# Substitutions in a minibinder against a Paenibacillus protein

The target is the copper amine oxidase-like N-terminal domain-containing protein from Paenibacillus.

Target sequence, possibly a single domain: MNDKIKGLILGLSIGSLLTGATAFAATGVNINVVTKKLSIYLDGSKKTSATGFIYKGTTYIPVKSAGTAIGKQVGLYGDSLYIGKQPTVKVSASQAVELVQKKYGPFSSGYIVEVDSESSTIYTVHVYEVVIDDQSTGVGHTATFNWYDVDKYTGAITPMFDF

Starting minibinder sequence: MRRKLSKIKVEFNGREISLLDLLNSLAYYIEHKDYPFDKETLERLKRKVKENSEVVAVIEALLKKTNKEEVLAEIDAMIKEILQ

Backbone model:
């Protein structure tokens, strides 16, 4: 019977919340919830089932399940949730380099600024120079200043080193 | 400690990099930008890499220096030992 008292058992889909003496300065706390299976109806017709929970009088379900129920695609891009029309890639690789140079440049003479890898949402821009260690042999190394992740959809830049 | 430094790796944003990359970047920020150098910056970096005790030890060695010039000299010494 003590299970009713545990209504504060938490899971959070975005970040973690800590109950009790909360750490709101860390922008997330753990919450405790009791999950339940829910049948989801659209206009009187059952469309799907999903695991959800009730927290502070609000019913929470997976947003993908809600999207499925209403026939809409769902995507999360950083802190922006899209239901229906999804964003299109707006930034090219060359524009990512330009954005980094504009925000964090000008870099010292001899520095190279180029995309060295990417994911479905990010260009990784590498800023570096080549340093010759031994002029007689031509042996050198890469001296990295930083890497910058540029969001393909927004152009937002996240530096790897944020000193 | 020279050989140990060259083997140290650091993870940032899911990417593994060398200690050399970290030291080069830190030196550039300290030397070439109007960047307020202070112990809080190094303490923040230490917290960011807290899972890596070897990198934490490197940052703690830098935190023992009293001024920017001493920090840069120590970084340069570490870079030179890595590159040998």
């Amino acid at each position: 019977m003590n299970d009713k008292i545990k209504g504060l058992i938490l899971g959070l889909s975005i970040g973690s919340l800590l109950t009790g003496a909360t750490a709101f300065a860390a922008t997330g706390v753990n919450i405790n919830v009791v999950t339940k299976k829910l049948s989801i109806y659209l206009d009187g017709s059952k469309k799907t089932s999903a695991t959800g929970f009730i927290y502070k009088g609000t019913t929470y379900i997976p947003v993908k399940s809600a999207g499925t129920a209403i026939g809409k695609q769902v995507g999360l891009y950083g802190d922006s949730l899209y239901i229906g029309k999804q964003p299109t890639v707006k930034v090219s690789a060359s524009q990512a380099v330009e954005l980094v140079q504009k925000k964090y440049g000008p870099f010292s003479s001899g520095y190279i600024v180029e995309v060295d890898s990417e994911s479905s949402t990010i260009y990784t821009v590498h800023v570096y120079e080549v340093v010759i260690d031994d002029q007689s042999t031509g042996v050198g190394h890469t001296a990295t200043f930083n890497w910058y992740d540029v969001d393909k959809y927004t152009g937002a830049i996240t530096p790897m080193f944020d000193f | 400690m020279r050989r140990k430094l060259s083997k140290i790796k650091v993870e940032f944003n899911g990417r593994e990099i060398s200690l050399l990359d970290l030291l080069n970047s830190l030196a550039y920020y300290i030397e070439h930008k109007d960047y307020p150098f202070d112990k809080e910056t190094l303490e923040r970096l230490k917290r960011k890499v807290k899972e890596n005790s070897e990198v934490v030890a490197v940052i703690e060695a830098l935190l023992k220096k009293t001024n920017k010039e001493e920090v840069l000299a120590e970084i340069d010494a570490m870079i030179k030992e890595i590159l040998q």

Every structure described here, and every gain, loss or lack of change in binding, is computed rather than measured.

## 1. p.Arg15Ile/p.Leu83Ile

Arg15, on the binder's second strand, forms a salt bridge with target Asp116 and lies against Trp147 and Met160. Binder Leu83, in the fourth helix, touches target His141. Would isoleucine at both positions be expected to mature affinity?

Result: No, predicted affinity erodes, and the starting design stays.

The variant cannot be placed reliably on the target, so its contacts are unknown. Losing arginine's charge and reach is a plausible cause, though the substitution at 83 may contribute.

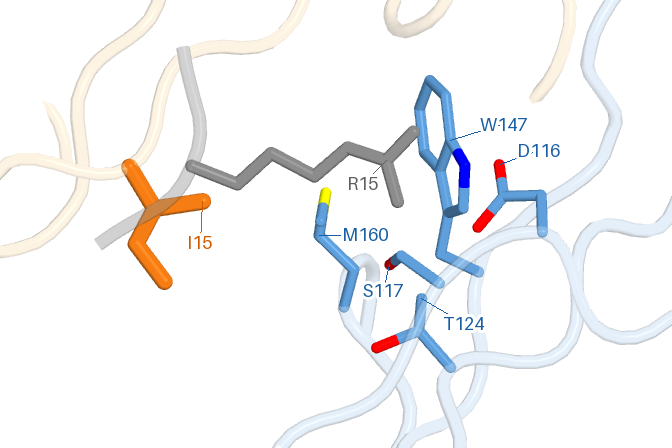
Binder p.Arg15Ile laid onto the earlier pose, with the old side chain gray, the new one orange, and target residues including Asp116, Trp147 and Met160 blue. Only one of the repeated predictions is pictured each time, with dashes for its possible hydrogen bonds; the text follows the consensus of the predictions, so the two can differ.

## 2. p.Arg15Gln

Here binder Arg15, with its contacts to target Asp116, Trp147 and Met160, becomes glutamine. With this as the only difference, would modelled binding remain the same?

Result: No, it is predicted to decrease, and the starting design is kept.

No dependable complex emerges, but the loss now belongs to position 15 alone. Glutamine is polar, yet shorter and uncharged, which suggests that polarity cannot replace arginine's length or charge.

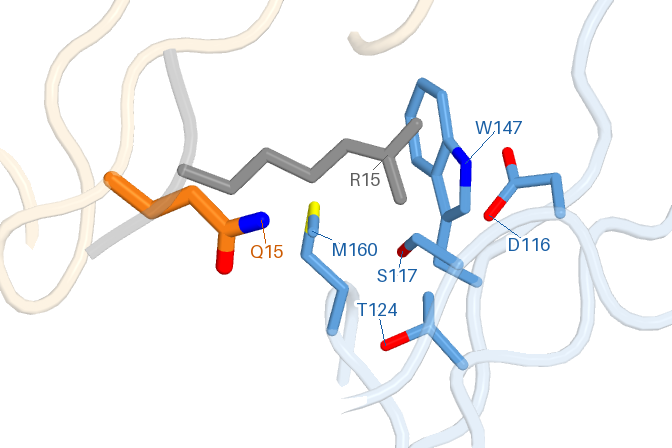
Binder p.Arg15Gln on the earlier pose, with target Asp116, Trp147 and Met160.

## 3. p.Phe12Tyr/p.Ser25Asn

Phe12, on the binder's first strand, rests against target Met160 and Phe161. Binder Ser25, in the first helix, hydrogen-bonds to the backbone of target Phe145 and touches Phe161. Is this pair of substitutions predicted to be deleterious to binding?

Result: Yes, it is computed to be deleterious, and neither is kept.

The binding geometry becomes uncertain. Tyrosine may push a hydroxyl into a nonpolar patch, or asparagine may be too large for serine's place beside the target backbone.

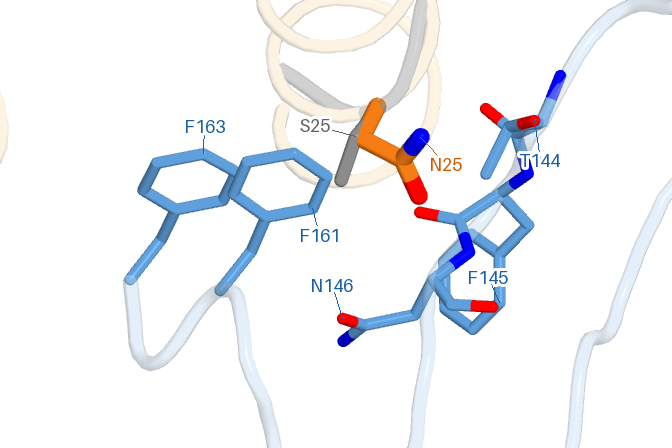
Binder p.Ser25Asn on the earlier pose, with target Thr144, Phe145 and Phe161.

## 4. p.Asn24Ser/p.Thr41Ala

Asn24, in the binder's first helix, sits against target Ala143, while Thr41, in its second, only grazes target Phe163. What would you predict for target engagement when both side chains shrink?

Result: Probably stronger engagement, by the prediction. This variant becomes the best design so far.

Ser24 still meets target Ala143, and Ala41 still grazes Phe163. Binder Ser25 gains a backbone-to-backbone hydrogen bond with target Thr144, while binder Leu22 loses touch with target Phe163. A smaller residue at 24 may let the helix settle against the target strand, although neither substitution is tested alone.

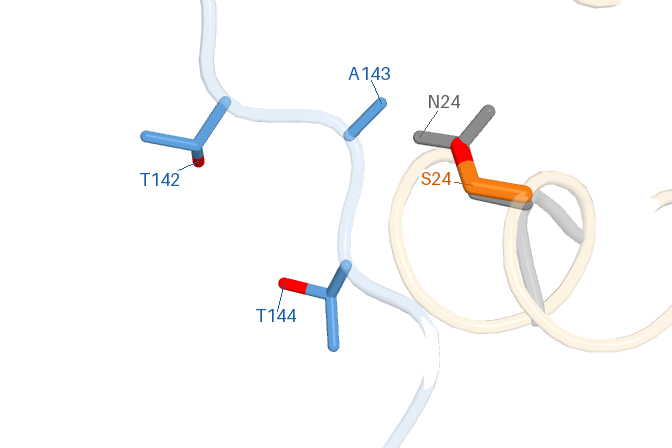
Binder p.Asn24Ser with target Thr142, Ala143 and Thr144.

## 5. p.Gly14Leu/p.Arg15Val

Binder Gly14 lies in a loop and has no lasting target contact. In the current design, neighboring Arg15 leans on target Trp147 and Met160. Which is expected to bind more tightly, this variant or the best design so far?

Result: The best design so far, by a wide predicted margin, so it stays.

The variant has no trustworthy placement. Valine probably cannot span the surface that arginine covers, and leucine may strain a turn that relies on glycine's flexibility.

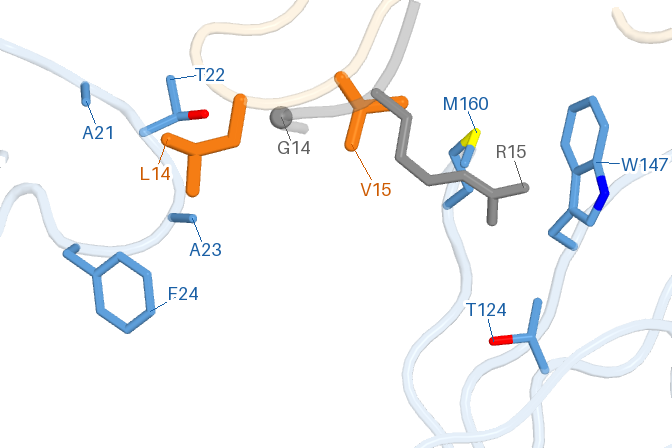
Binder p.Gly14Leu/p.Arg15Val on the earlier pose, with target Thr22, Trp147 and Met160.

## 6. p.Asp21Phe/p.Leu22Val

In the binder's first helix, Asp21 hydrogen-bonds to target Thr144 and fits against both it and Trp147. Binder Leu22 touches target Phe161. Would these substitutions count as affinity-maturing in the model?

Result: No, predicted affinity erodes sharply, and both are dropped.

No clear binding mode remains. Phenylalanine adds bulk and cannot make aspartate's side-chain hydrogen bond, while valine is shorter than leucine and less suited to a helix. Either could unseat this part of the binder.

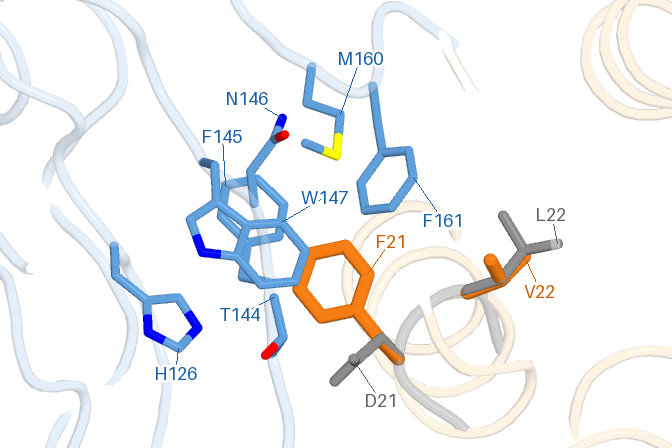
Binder p.Asp21Phe/p.Leu22Val on the earlier pose, with target Thr144, Trp147 and Phe161.

## 7. p.Ser25Leu/p.Leu45Ile

Binder Ser25 now hydrogen-bonds to the target backbone at Thr144 and Phe145, nestling against Phe145 and Phe161. Binder Leu45, in the second helix, contacts target Phe163. If these substitutions were the only differences, would computed binding hold steady?

Result: No, it is predicted to fall steeply, and the variant is set aside.

Its new contacts cannot be assigned with confidence. Leucine at 25 lacks the hydroxyl and probably crowds the target strand, as asparagine may have done. Isoleucine's different branching at 45 could add to the cost.

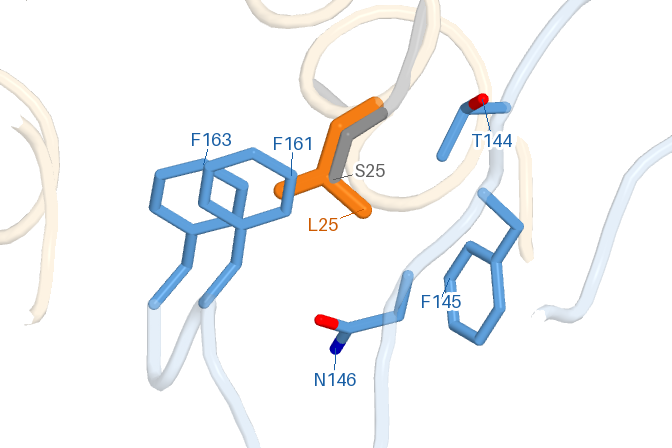
Binder p.Ser25Leu on the earlier pose, with target Thr144, Phe145 and Phe161.

## 8. p.Glu11Trp/p.Leu20Asn

Glu11, on the binder's first strand, brushes target Thr22, and Leu20, in its first helix, lies against target His141. Are tryptophan and asparagine here expected to harm binding?

Result: No, they are predicted to be about neutral. The best design so far is unchanged.

Neither new residue holds a steady target contact. Elsewhere, binder Leu22 regains target Phe163, and binder Ser24 gains a hydrogen bond to the backbone of target Thr144. The lost contacts may matter little, or these gains may offset them.

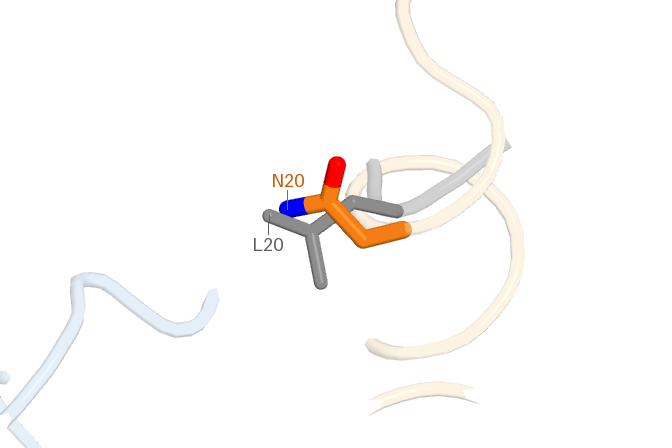
Binder p.Leu20Asn, with the old binder laid onto the new pose.

## 9. p.Arg15Gly/p.Leu26Ile

Binder Arg15 covers target Trp147 and Met160, and Leu26, in the binder's first helix, presses on target Phe163. What consequence would you predict for engagement?

Result: Much weaker predicted engagement, so neither substitution is carried forward.

The model finds no convincing arrangement for the pair. Glycine removes the side chain at 15 altogether, and the loss agrees with the earlier replacements of that arginine. Isoleucine at 26 may also fit target Phe163 less well.

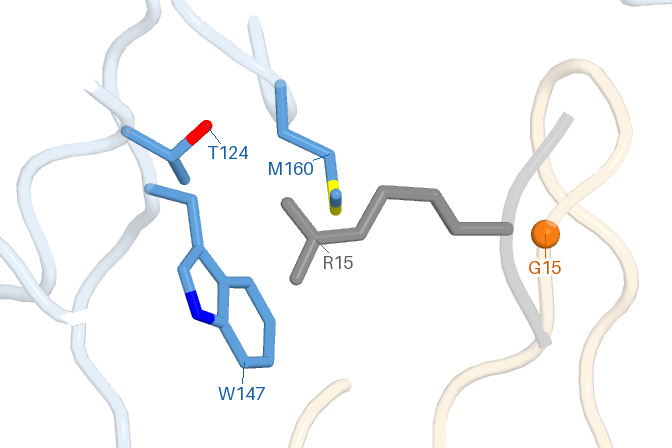
Binder p.Arg15Gly on the earlier pose, with target Thr124, Trp147 and Met160.

## 10. p.Tyr28Phe/p.Tyr29Leu

Both tyrosines belong to the binder's first helix. Tyr28 hydrogen-bonds to target Ser108 and lies against it, Tyr111 and Phe145. Tyr29 touches target Phe145 and Phe163 and hydrogen-bonds to Asn146 and the Phe161 backbone. Which is modelled to bind more tightly, the variant or the best design so far?

Result: The best design so far is predicted to bind far more tightly, and is retained.

The variant's position on the target is unresolved. Both hydroxyls and one aromatic ring are gone, so nonpolar bulk alone seems insufficient here, though the cost cannot be divided between the positions.

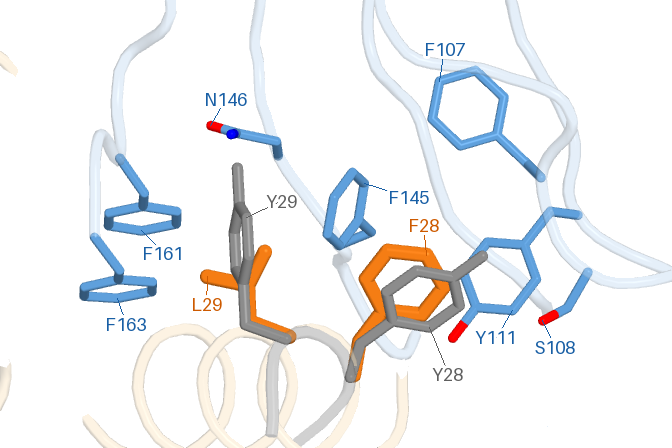
Binder p.Tyr28Phe/p.Tyr29Leu on the earlier pose, with target Ser108, Tyr111, Phe145, Asn146 and Phe163.

## 11. p.Glu54Asp/p.Val55Ala

Glu54 and Val55 sit in the binder's third helix, and neither keeps contact with the target. Would trimming both be expected to mature affinity?

Result: Yes, predicted affinity improves, and this variant becomes the best design so far.

Asp54 and Ala55 make no lasting target contact either, and binder Asn13 loses a hydrogen bond to the backbone of target Met160. The contacts do not explain the gain.

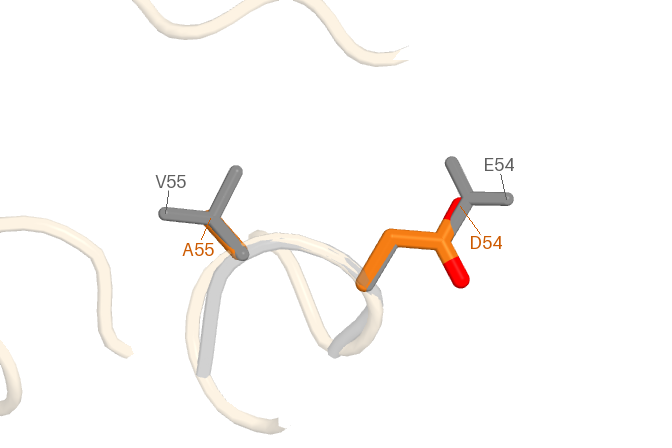
Binder p.Glu54Asp/p.Val55Ala, with the old binder laid onto the new pose.

## 12. p.Ile17Met/p.Leu45Gln

Ile17, on the binder's second strand, fits against target Trp147, Met160 and Phe161, while binder Leu45 meets target Phe163. With only these two residues changed, would predicted binding stay the same?

Result: No, computed binding drops greatly, and the variant is discarded.

Met17 keeps target Met160 and Phe161 but loses Trp147, and Gln45 still touches target Phe163. Flexible methionine may fill the patch less snugly than branched isoleucine, and a polar amide is probably a poorer partner than leucine for a phenyl ring.

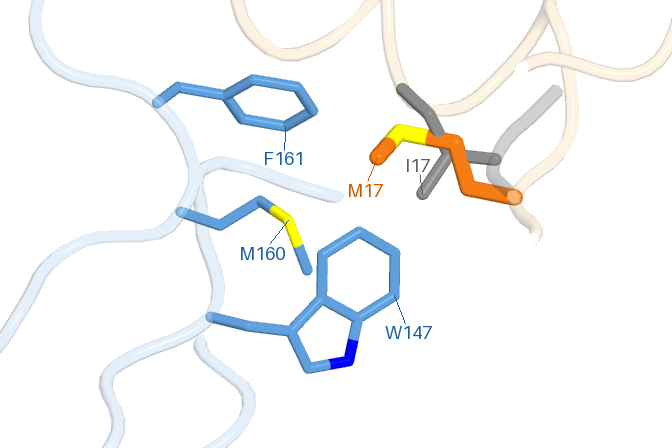
Binder p.Ile17Met with target Trp147, Met160 and Phe161.

## 13. p.Ser25Ala

Binder Ser25 hydrogen-bonds to the backbone of target Thr144 and Phe145, and now touches Phe145, Phe161 and Phe163. Is removing just its hydroxyl expected to be deleterious?

Result: Yes, predicted binding weakens, so serine stays.

Ala25 keeps the backbone bond to target Thr144 and the contacts with Phe161 and Phe163, but loses both its hydrogen bond and its packing with Phe145. Binder Leu20 leaves target His141, and binder Tyr28 loses its packing and backbone bond with target Ser108. Together with the asparagine and leucine variants, this suggests that the site needs both small size and a hydroxyl.

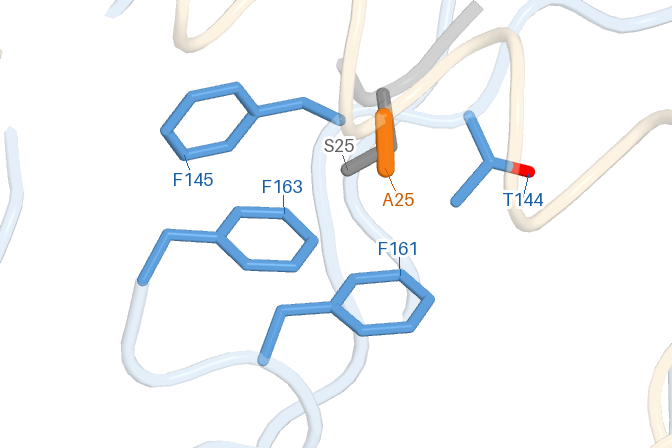
Binder p.Ser25Ala with target Thr144, Phe145, Phe161 and Phe163.

## 14. p.Ile17Arg/p.Ser24Ala

Binder Ile17 occupies the patch formed by target Trp147, Met160 and Phe161, and binder Ser24 rests on target Ala143. What do you predict these substitutions do to engagement?

Result: Engagement is expected to be far weaker, and neither is adopted.

No reliable bound structure is obtained. Placing a charge in that hydrophobic patch is the likelier cause, although an effect of alanine at 24 cannot be excluded.

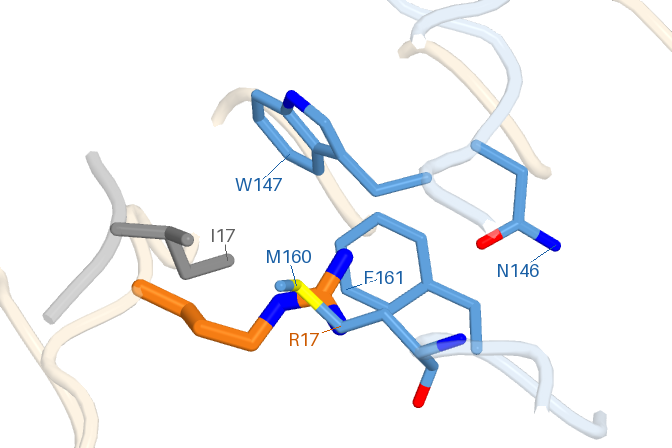
Binder p.Ile17Arg on the earlier pose, with target Trp147, Met160 and Phe161.

## 15. p.His32Gly

His32, at the end of the binder's first helix, hydrogen-bonds to target Ser108. Which is predicted to bind more tightly, the glycine variant or the best design so far?

Result: The glycine variant has the stronger predicted binding, and it is carried forward.

Gly32 has no steady target contact, but the binder shifts. Its Asn13 now touches target Met160, its Ser24 hydrogen-bonds to the backbone of target Thr144, and its Tyr28 hydrogen-bonds to target Glu129. In exchange, binder Leu20 and Ser25 lose their packing against target His141 and Phe145, respectively, and Tyr28 loses its bond to the target's Ser108 backbone. Glycine often suits helix ends, and removing the histidine may free the binder to seat itself better.

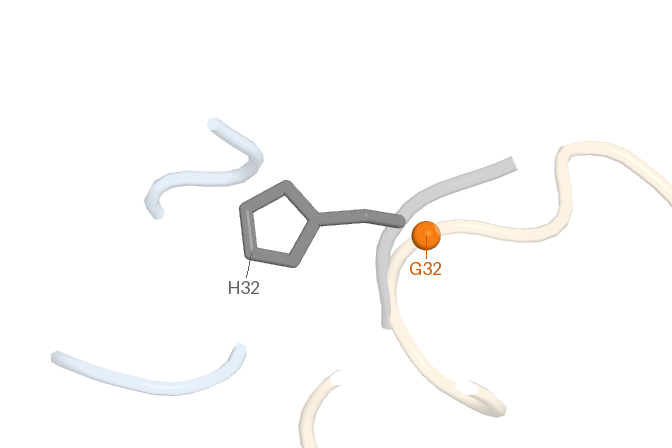
Binder p.His32Gly, with the old binder laid onto the new pose.

## What this target wants from a binder

The best design overall carries p.Asn24Ser/p.His32Gly/p.Thr41Ala/p.Glu54Asp/p.Val55Ala. It is predicted to bind far better than the starting design, and its interface is modelled with confidence.

Final sequence: MRRKLSKIKVEFNGREISLLDLLSSLAYYIEGKDYPFDKEALERLKRKVKENSDAVAVIEALLKKTNKEEVLAEIDAMIKEILQ

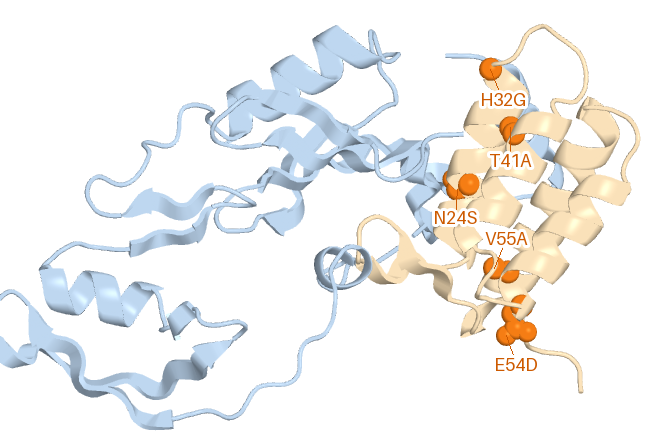
The whole final complex, with the target pale blue, the binder pale orange, and side chains that differ from the start as orange spheres.

The predictions favor hydrophobic cover for target Trp147, Met160, Phe161 and Phe163, supplied by binder Phe12, Ile17, Leu22, Leu26 and Leu45. Beside this patch they favor arginine at binder position 15, where every variant with a replacement fares worse. Its partners vary between models, and in the final one it touches target Leu18, hydrogen-bonds to Thr124 and forms a salt bridge with Asp149.

Along the target strand at Thr144 and Phe145, the predictions favor compact hydrogen-bonding residues: binder Asp21, Ser24 and especially Ser25. Farther along the helix they favor tyrosines, with binder Tyr28 reaching target Tyr111, Glu129 and Phe145, and binder Tyr29 reaching target Phe163.

The changes to avoid, on these predictions, are replacing binder Arg15, enlarging Ser25 or removing its hydroxyl. Paired substitutions also argue, less directly, against charged or polar residues at 17 and 45, an aromatic ring at 21, and giving up the tyrosines at 28 and 29. Every retained substitution makes a side chain smaller at the edge of the interface or away from it, so the predictions favor preserving the central contacts while trimming around them.